Q: What chemical problem does this site pose for a binder?

A: The target, an OmpA family protein from Bacteroidota, offers hydrophobic side chains on its strands, bordered by loops carrying lysine, arginine and tyrosine. A binder has to cover the greasy surface while accommodating the charged and polar groups around it. All structures and binding effects here are computed, and would need experiments to confirm them.

Q: The target sequence, possibly one domain of the protein, is: MKYCLLFLFTFLNIAAFAQDYKLEGNEVKIEKPVLFESGLAKLKPESTAALEIIKKYLDDKSYISLLRVECHTDNGGNENNNQLLSEKRAMTVCTALVKMGVDCKRLIAVGFGSTKPVADNGTAEGKVANRRISFINAALRSRPIGGMPVDGGGKVAGDICAQ

The starting minibinder, 78 residues long, is: SERIRRAVREARRLWRRYGDNPEAFERLERLVAARGDDVTLEEIFAALGIDPANREPLFDLIGALDDESADAFLRIYQ

The two are predicted to dock like this:
């Protein structure tokens, strides 16, 4: 049974190398995409892997008492519709996490519409970069550590625990 | 103030278990003794050798502290 011990040792070393996220400031950066059906708040199946990483992150770090899920659009189309779409998308991500077992009190959904670009909306590449979901550590041990949820134009999408 | 000094001593005790960098905590203790409640988050990062762009070690430390010590660090974070 020497190979059972070798298998366990190999598994542990693989797990030690495989960190599926990194923290940049207060943000949780993940390599897996969160994707929506075009123009909709419906998650594509490919998004499940990203949500599993976020759930594991929150399960492993019980001291994170609030994670803000921010949704951003590019500047195409009507800004009021972009704001509403971003709110619905942020809520959809939070609702999916709750269905996977995340306590709804640990989540806040915020839509920004196109108000916080990170790249030039005048280019196709910049528009792709601006269409994003961000996961922000907003409170540790019930103490805020980031800006207000609505600072910089964000709007809370509703009460996740009422869904 | 005595709350932040106590918090630093508790953090040092826990950090030896998780990250074993006694020189970093000696720097932090000297910093708190010199600055008291005026200590900044940037100064704490520098004393601990934590990259400001990667806050995970500081978050895990705050998560491991007792409530009073965690509150002392988090007031600086505010």
């Amino acid at each position: 049974m020497k190979y059972c011990l070798l298998f366990l040792f190999t598994f542990l070393n693989i797990a030690a190398f495989a960190q599926d996220y990194k923290l940049e400031g207060n943000e949780v950066k993940i390599e897996k995409p969160v994707l929506f059906e075009s123009g909709l708040a419906k998650l594509k199946p490919e998004s499940t892997a990203a949500l599993e990483i976020i759930k594991k992150y929150l399960d492993d770090k019980s001291y994170i008492s609030l994670l803000r899920v921010e949704c951003h659009t590019d500047n195409g189309g009507n800004e009021n519709n972009n704001q509403l779409l971003s709110e619905k998308r942020a809520m959809t991500v939070c609702t999916a996490l709750v269905k996977m077992g995340v306590d709804c009190k640990r989540l806040i959904a915020v839509g920004f519409g196109s108000t916080k670009p990170v790249a030039d909306n005048g280019t196709a590449e910049g528009k792709v970069a601006n269409r994003r979901i961000s996961f922000i550590n907003a409170a540790l041990r019930s103490r805020p550590i980031g800006g207000m949820p609505v600072d910089g134009g964000g709007k809370v999408a509703g009460d996740i625990c009422a869904q | 103030s005595e709350r932040i000094r106590r918090a630093v001593r508790e953090a040092r005790r826990l950090w030896r278990r998780y990250g074993d960098n006694p020189e970093a905590f000696e720097r932090l203790e000297r910093l708190v003794a010199a600055r008291g409640d005026d200590v900044t988050l940037e100064e704490i990062f520098a004393a601990l050798g934590i990259d400001p762009a990667n806050r995970e070690p500081l978050f895990d430390l705050i998560g491991a502290l007792d409530d009073e010590s965690a509150d002392a660090f988090l007031r600086i974070y505010q």

How do they meet?

A: On binder helix 4, F59 lies against target L23, Y63, N137, L140 and I145, while E56 and D60 pair with target K61. On helix 5, D67 and D71 pair with target R141 and R143 respectively, and L74 rests against target L140 and both arginines. Each variant is built on the best design so far, the incumbent, and compared with it.

Q: What does G19A do, in a binder loop?

A: It comes out level with the starting design, which stays. Neither residue keeps contact with the target. Binder R75 is no longer near the like charge of target R143, but that brings no evident benefit.

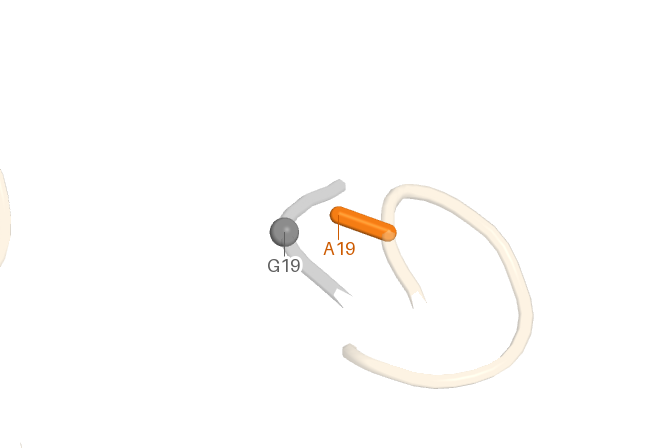
G19A, with no target residue near enough to draw; close-ups show the old side chain in gray, the new in orange and target residues in blue. The close-ups each come from a single predicted structure, whose polar contacts are dashed; only those that persist from model to model count as bonds in the text.

Q: What about F59S, in helix 4?

A: It is predicted to impair binding. The variant has no reliable pose, so its contacts are unknown. A small polar serine probably cannot replace the ring spanning target L23, Y63, N137, L140 and I145.

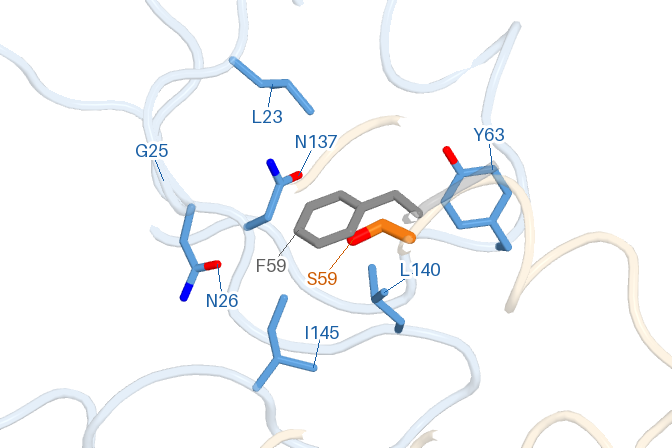
F59S laid onto the earlier pose, with target residues including L23, Y63, L140 and I145.

Q: And I50S, in a loop?

A: It comes out far ahead in the prediction and becomes the incumbent. Neither residue holds a target contact, but the pose shifts. The backbone hydrogen bond with target G25 passes from binder A53 to P52, and binder R55 gains a backbone bond with target L23 while losing its bond to N26. Serine may let the loop settle differently, though that is an inference.

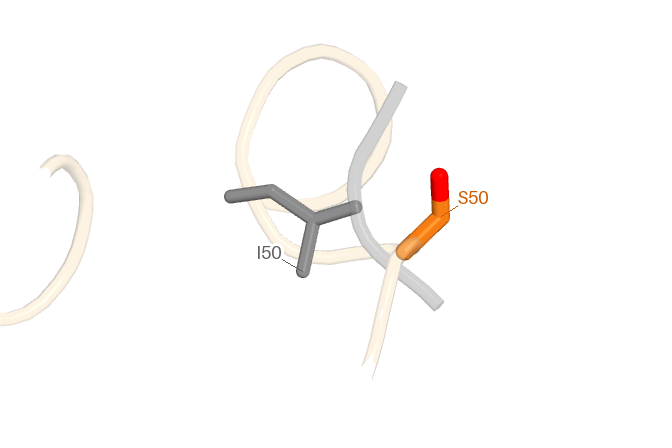
I50S, with the old binder laid onto the new pose and no target residue in range.

Q: How does R55P fare, in helix 4?

A: It is inferior by the score. Proline still rests against target L23 and G25, but has no amide hydrogen to donate, which may explain the lost backbone bond with L23. The bond with target G25 also moves from binder P52 back to A53.

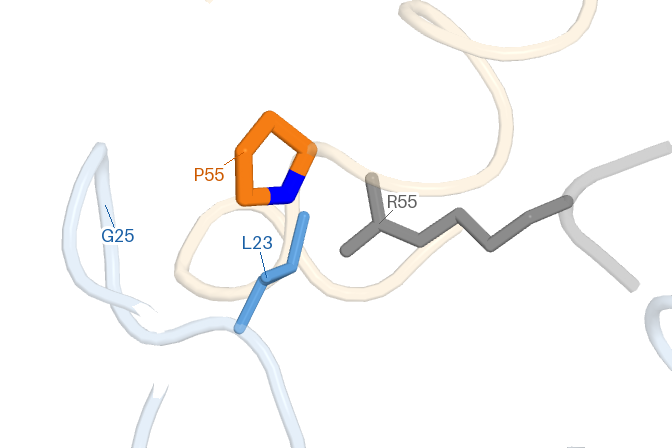
R55P beside target L23 and G25.

Q: What happens with R75K, in helix 5?

A: Predicted binding is essentially unchanged, and R75 stays. The mutation preserves the positive charge, and neither side chain steadily engages the target.

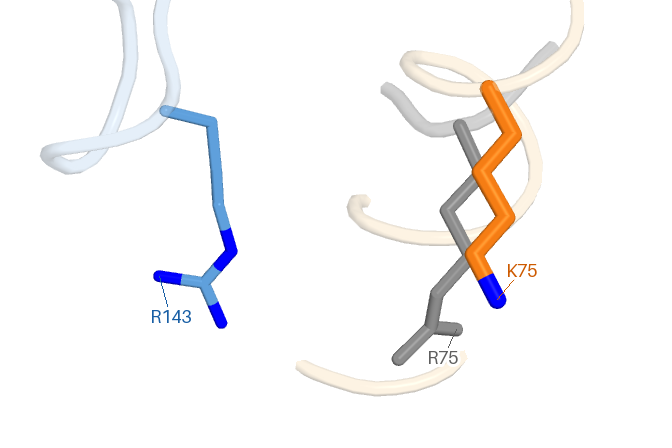
R75K with target R143.

Q: And F25I, in helix 2?

A: This variant is superior by the score, so I25 joins S50 in the incumbent. Neither phenylalanine nor isoleucine has a lasting target contact here, so the contacts do not explain the gain.

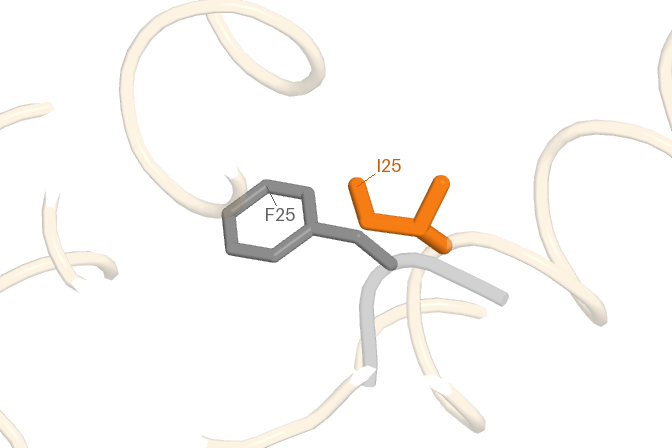
F25I, with no target residue close enough to show.

Q: What does A70D do, in helix 5?

A: It falls far behind in the prediction. Alanine sits against target R141, and aspartate forms a salt bridge with it. Binder F73 gains contact with target L140, but binder F59 loses it, and binder D60 loses its packing and backbone hydrogen bond with target Y63. Fitting in the larger, charged group seems to disturb helix 4, costing more than the salt bridge returns.

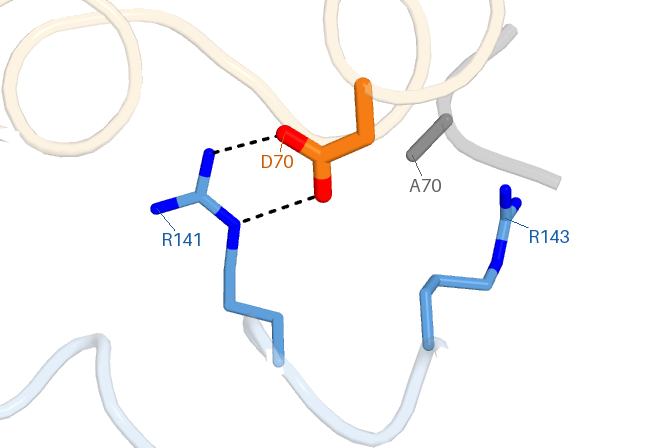
A70D with target R141 and R143.

Q: How about D67E, in the same helix?

A: It ties with the incumbent and is not kept. Aspartate at this stage forms salt bridges with target R141 and R143, whereas the longer glutamate only grazes R141. These particular pairings may therefore add little, as is common when water competes for charges.

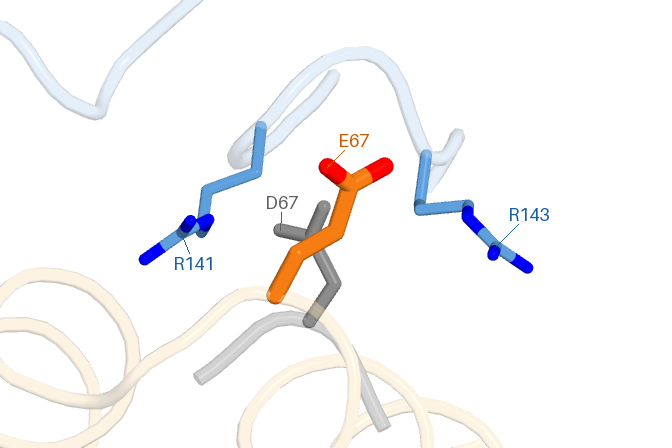
D67E with target R141 and R143.

Q: And A53G, in the loop before helix 4?

A: The prediction is about the same, so alanine stays. It brushes target K22, L23 and E24, while glycine brushes only L23. The backbone bonds from binder P52 and R55 to target G25 and L23 disappear without a clear penalty. That suggests these bonds alone explain neither the I50S gain nor the R55P loss.

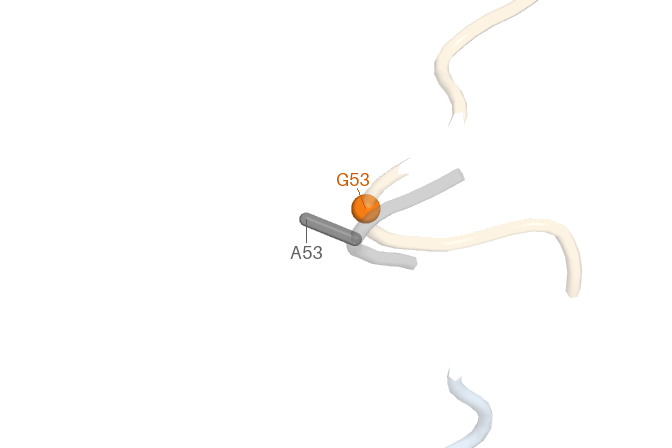
A53G, with no target residue near enough to draw.

Q: What does Q78F do at the binder's C-terminus?

A: It is level by the score and is not adopted. Glutamine only skims target P144 here, while phenylalanine lies against target I145. Binder R55 replaces Y77 as a hydrogen-bond partner of target N26, and the backbone bonds of binder P52 and R55 are lost. Gains and losses may cancel.

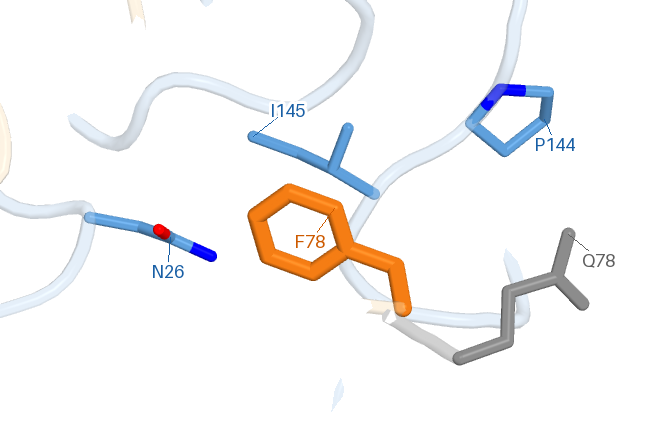
Q78F with target N26, P144 and I145.

Q: What about the loop mutation P52E?

A: It makes no clear difference to predicted binding, and proline stays. Glutamate still hydrogen-bonds to the backbone of target G25, as proline's backbone does. Binder Y18 gains a hydrogen bond to target K61, while binder R55 loses its backbone bond with target L23.

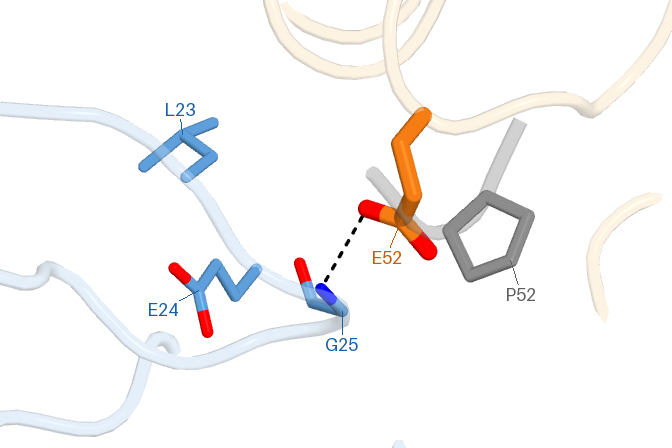
P52E with target L23, E24 and G25.

Q: How does I76L fare, in helix 5?

A: It is predicted to improve binding and is carried forward with I25 and S50. Neither residue makes a persistent target contact. Leucine generally suits a helix better than beta-branched isoleucine and might steady this one, but the contacts offer no explanation.

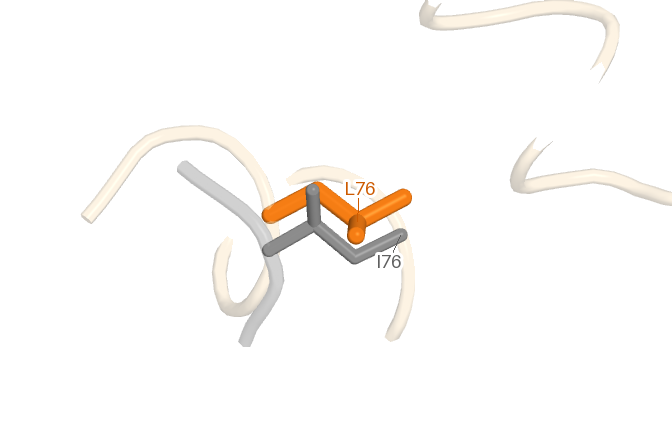
I76L, with no target residue within drawing range.

Q: And Q78L, on this incumbent?

A: It comes out behind in the prediction. Glutamine now hydrogen-bonds to the backbone of target P144. Leucine trades that for contact with target I145, and binder D71 gains packing against target R143. As with Q78F, reaching I145 brings no net gain, and here there is a hydrogen bond to lose, which may explain the difference.

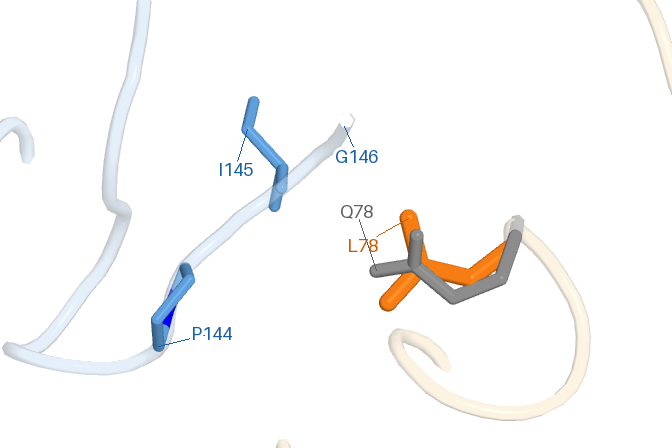
Q78L with target P144, I145 and G146.

Q: What happens with L65E, between helices 4 and 5?

A: It is far inferior by the score. Leucine's contact is a backbone hydrogen bond to target R141, and the variant cannot be placed on the target with confidence. Glutamate has the same backbone, so the charged side chain may be upsetting the loop's shape or the binder's own packing.

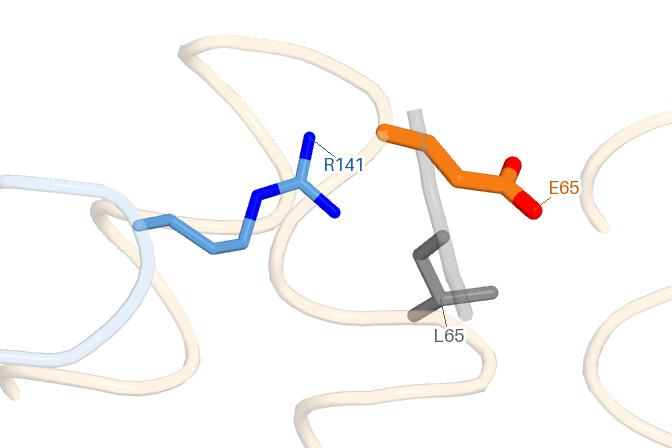
L65E laid onto the earlier pose, with target R141.

Q: What does F59L do, in helix 4?

A: It is predicted to impair binding greatly. Leucine keeps target Y63 and L140 but loses L23, N137 and I145, and a new contact from binder Q78 to I145 does not compensate. Together with F59S, this suggests that the patch needs the breadth of the ring as well as its hydrophobicity.

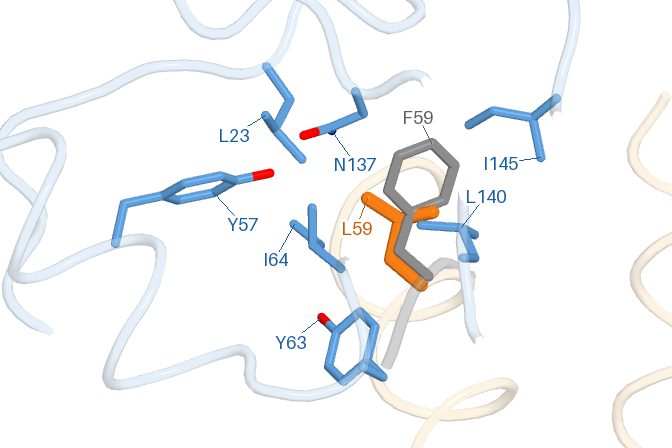
F59L with target residues including L23, Y63, N137, L140 and I145.

Q: And L74Y, in helix 5?

A: It comes out far behind in the prediction. Leucine touches target L140 and R143, whereas tyrosine keeps R143 but exchanges L140 for P144. Binder I62 loses its backbone bond to target R141, and binder R55 replaces Y77 at target N26. The longer, more polar ring probably fits poorly against L140.

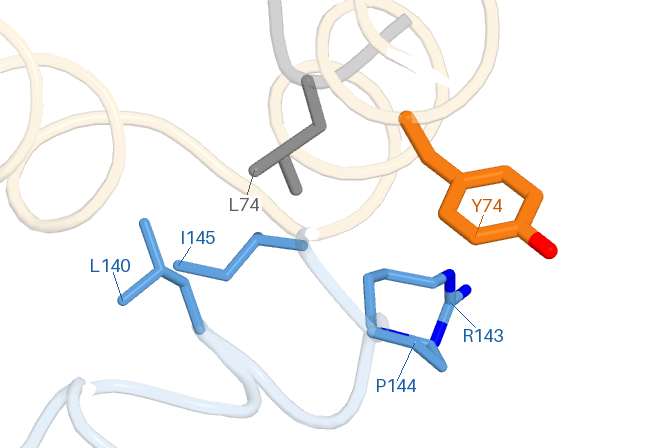
L74Y with target L140, R143, P144 and I145.

Q: How about E56L, in helix 4?

A: The variant is far inferior by the score. Glutamate hydrogen-bonds to target Q19 and Y21, forms a salt bridge with K61, and lies along Y21, L23 and K61. Leucine retains only L23. Binder D60 also loses packing against target Y63, and target N26 again switches from binder Y77 to R55. The likely cause is that a hydrocarbon cannot satisfy this polar cluster.

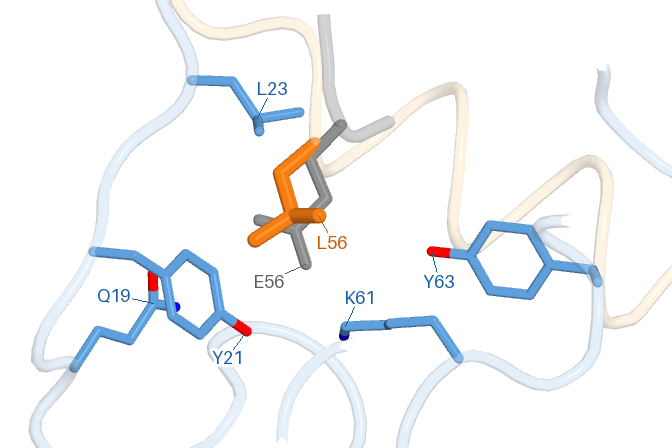
E56L with target Q19, Y21, L23, K61 and Y63.

Q: Which design is best overall?

A: F25I+I50S+I76L, which comes out far ahead of the start in the prediction and has a confidently modelled interface. Its sequence is: SERIRRAVREARRLWRRYGDNPEAIERLERLVAARGDDVTLEEIFAALGSDPANREPLFDLIGALDDESADAFLRLYQ

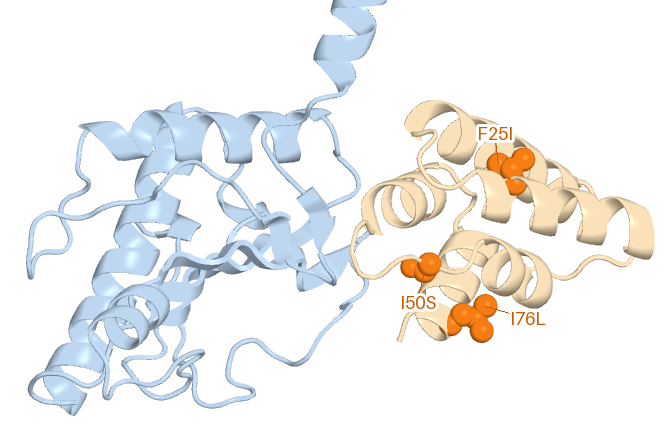
The final complex, with the target pale blue, the binder pale orange and the side chains changed by F25I+I50S+I76L as orange spheres.

Q: What does this target want from a binder?

A: The predictions favor a broad aromatic ring at binder position 59, spanning target L23, Y63, L140 and I145, and glutamate at 56 for target Q19, Y21 and K61. They favor leucine at 74 against target L140, a small alanine at 70 against target R141, and leucine at 65, where the backbone joins those of binder I62 and G63 in bonding to R141. Binder D60, D67 and D71 complement target K61, R141 and R143, although 67 tolerates glutamate and the other two are untested.

The predictions disfavor shrinking 59, making 56 hydrophobic, or placing tyrosine at 74, acids at 65 or 70, proline at 55 or leucine at 78. All the predicted gains come from positions without steady target contact, which favors preserving the central contacts while exploring the scaffold that presents them.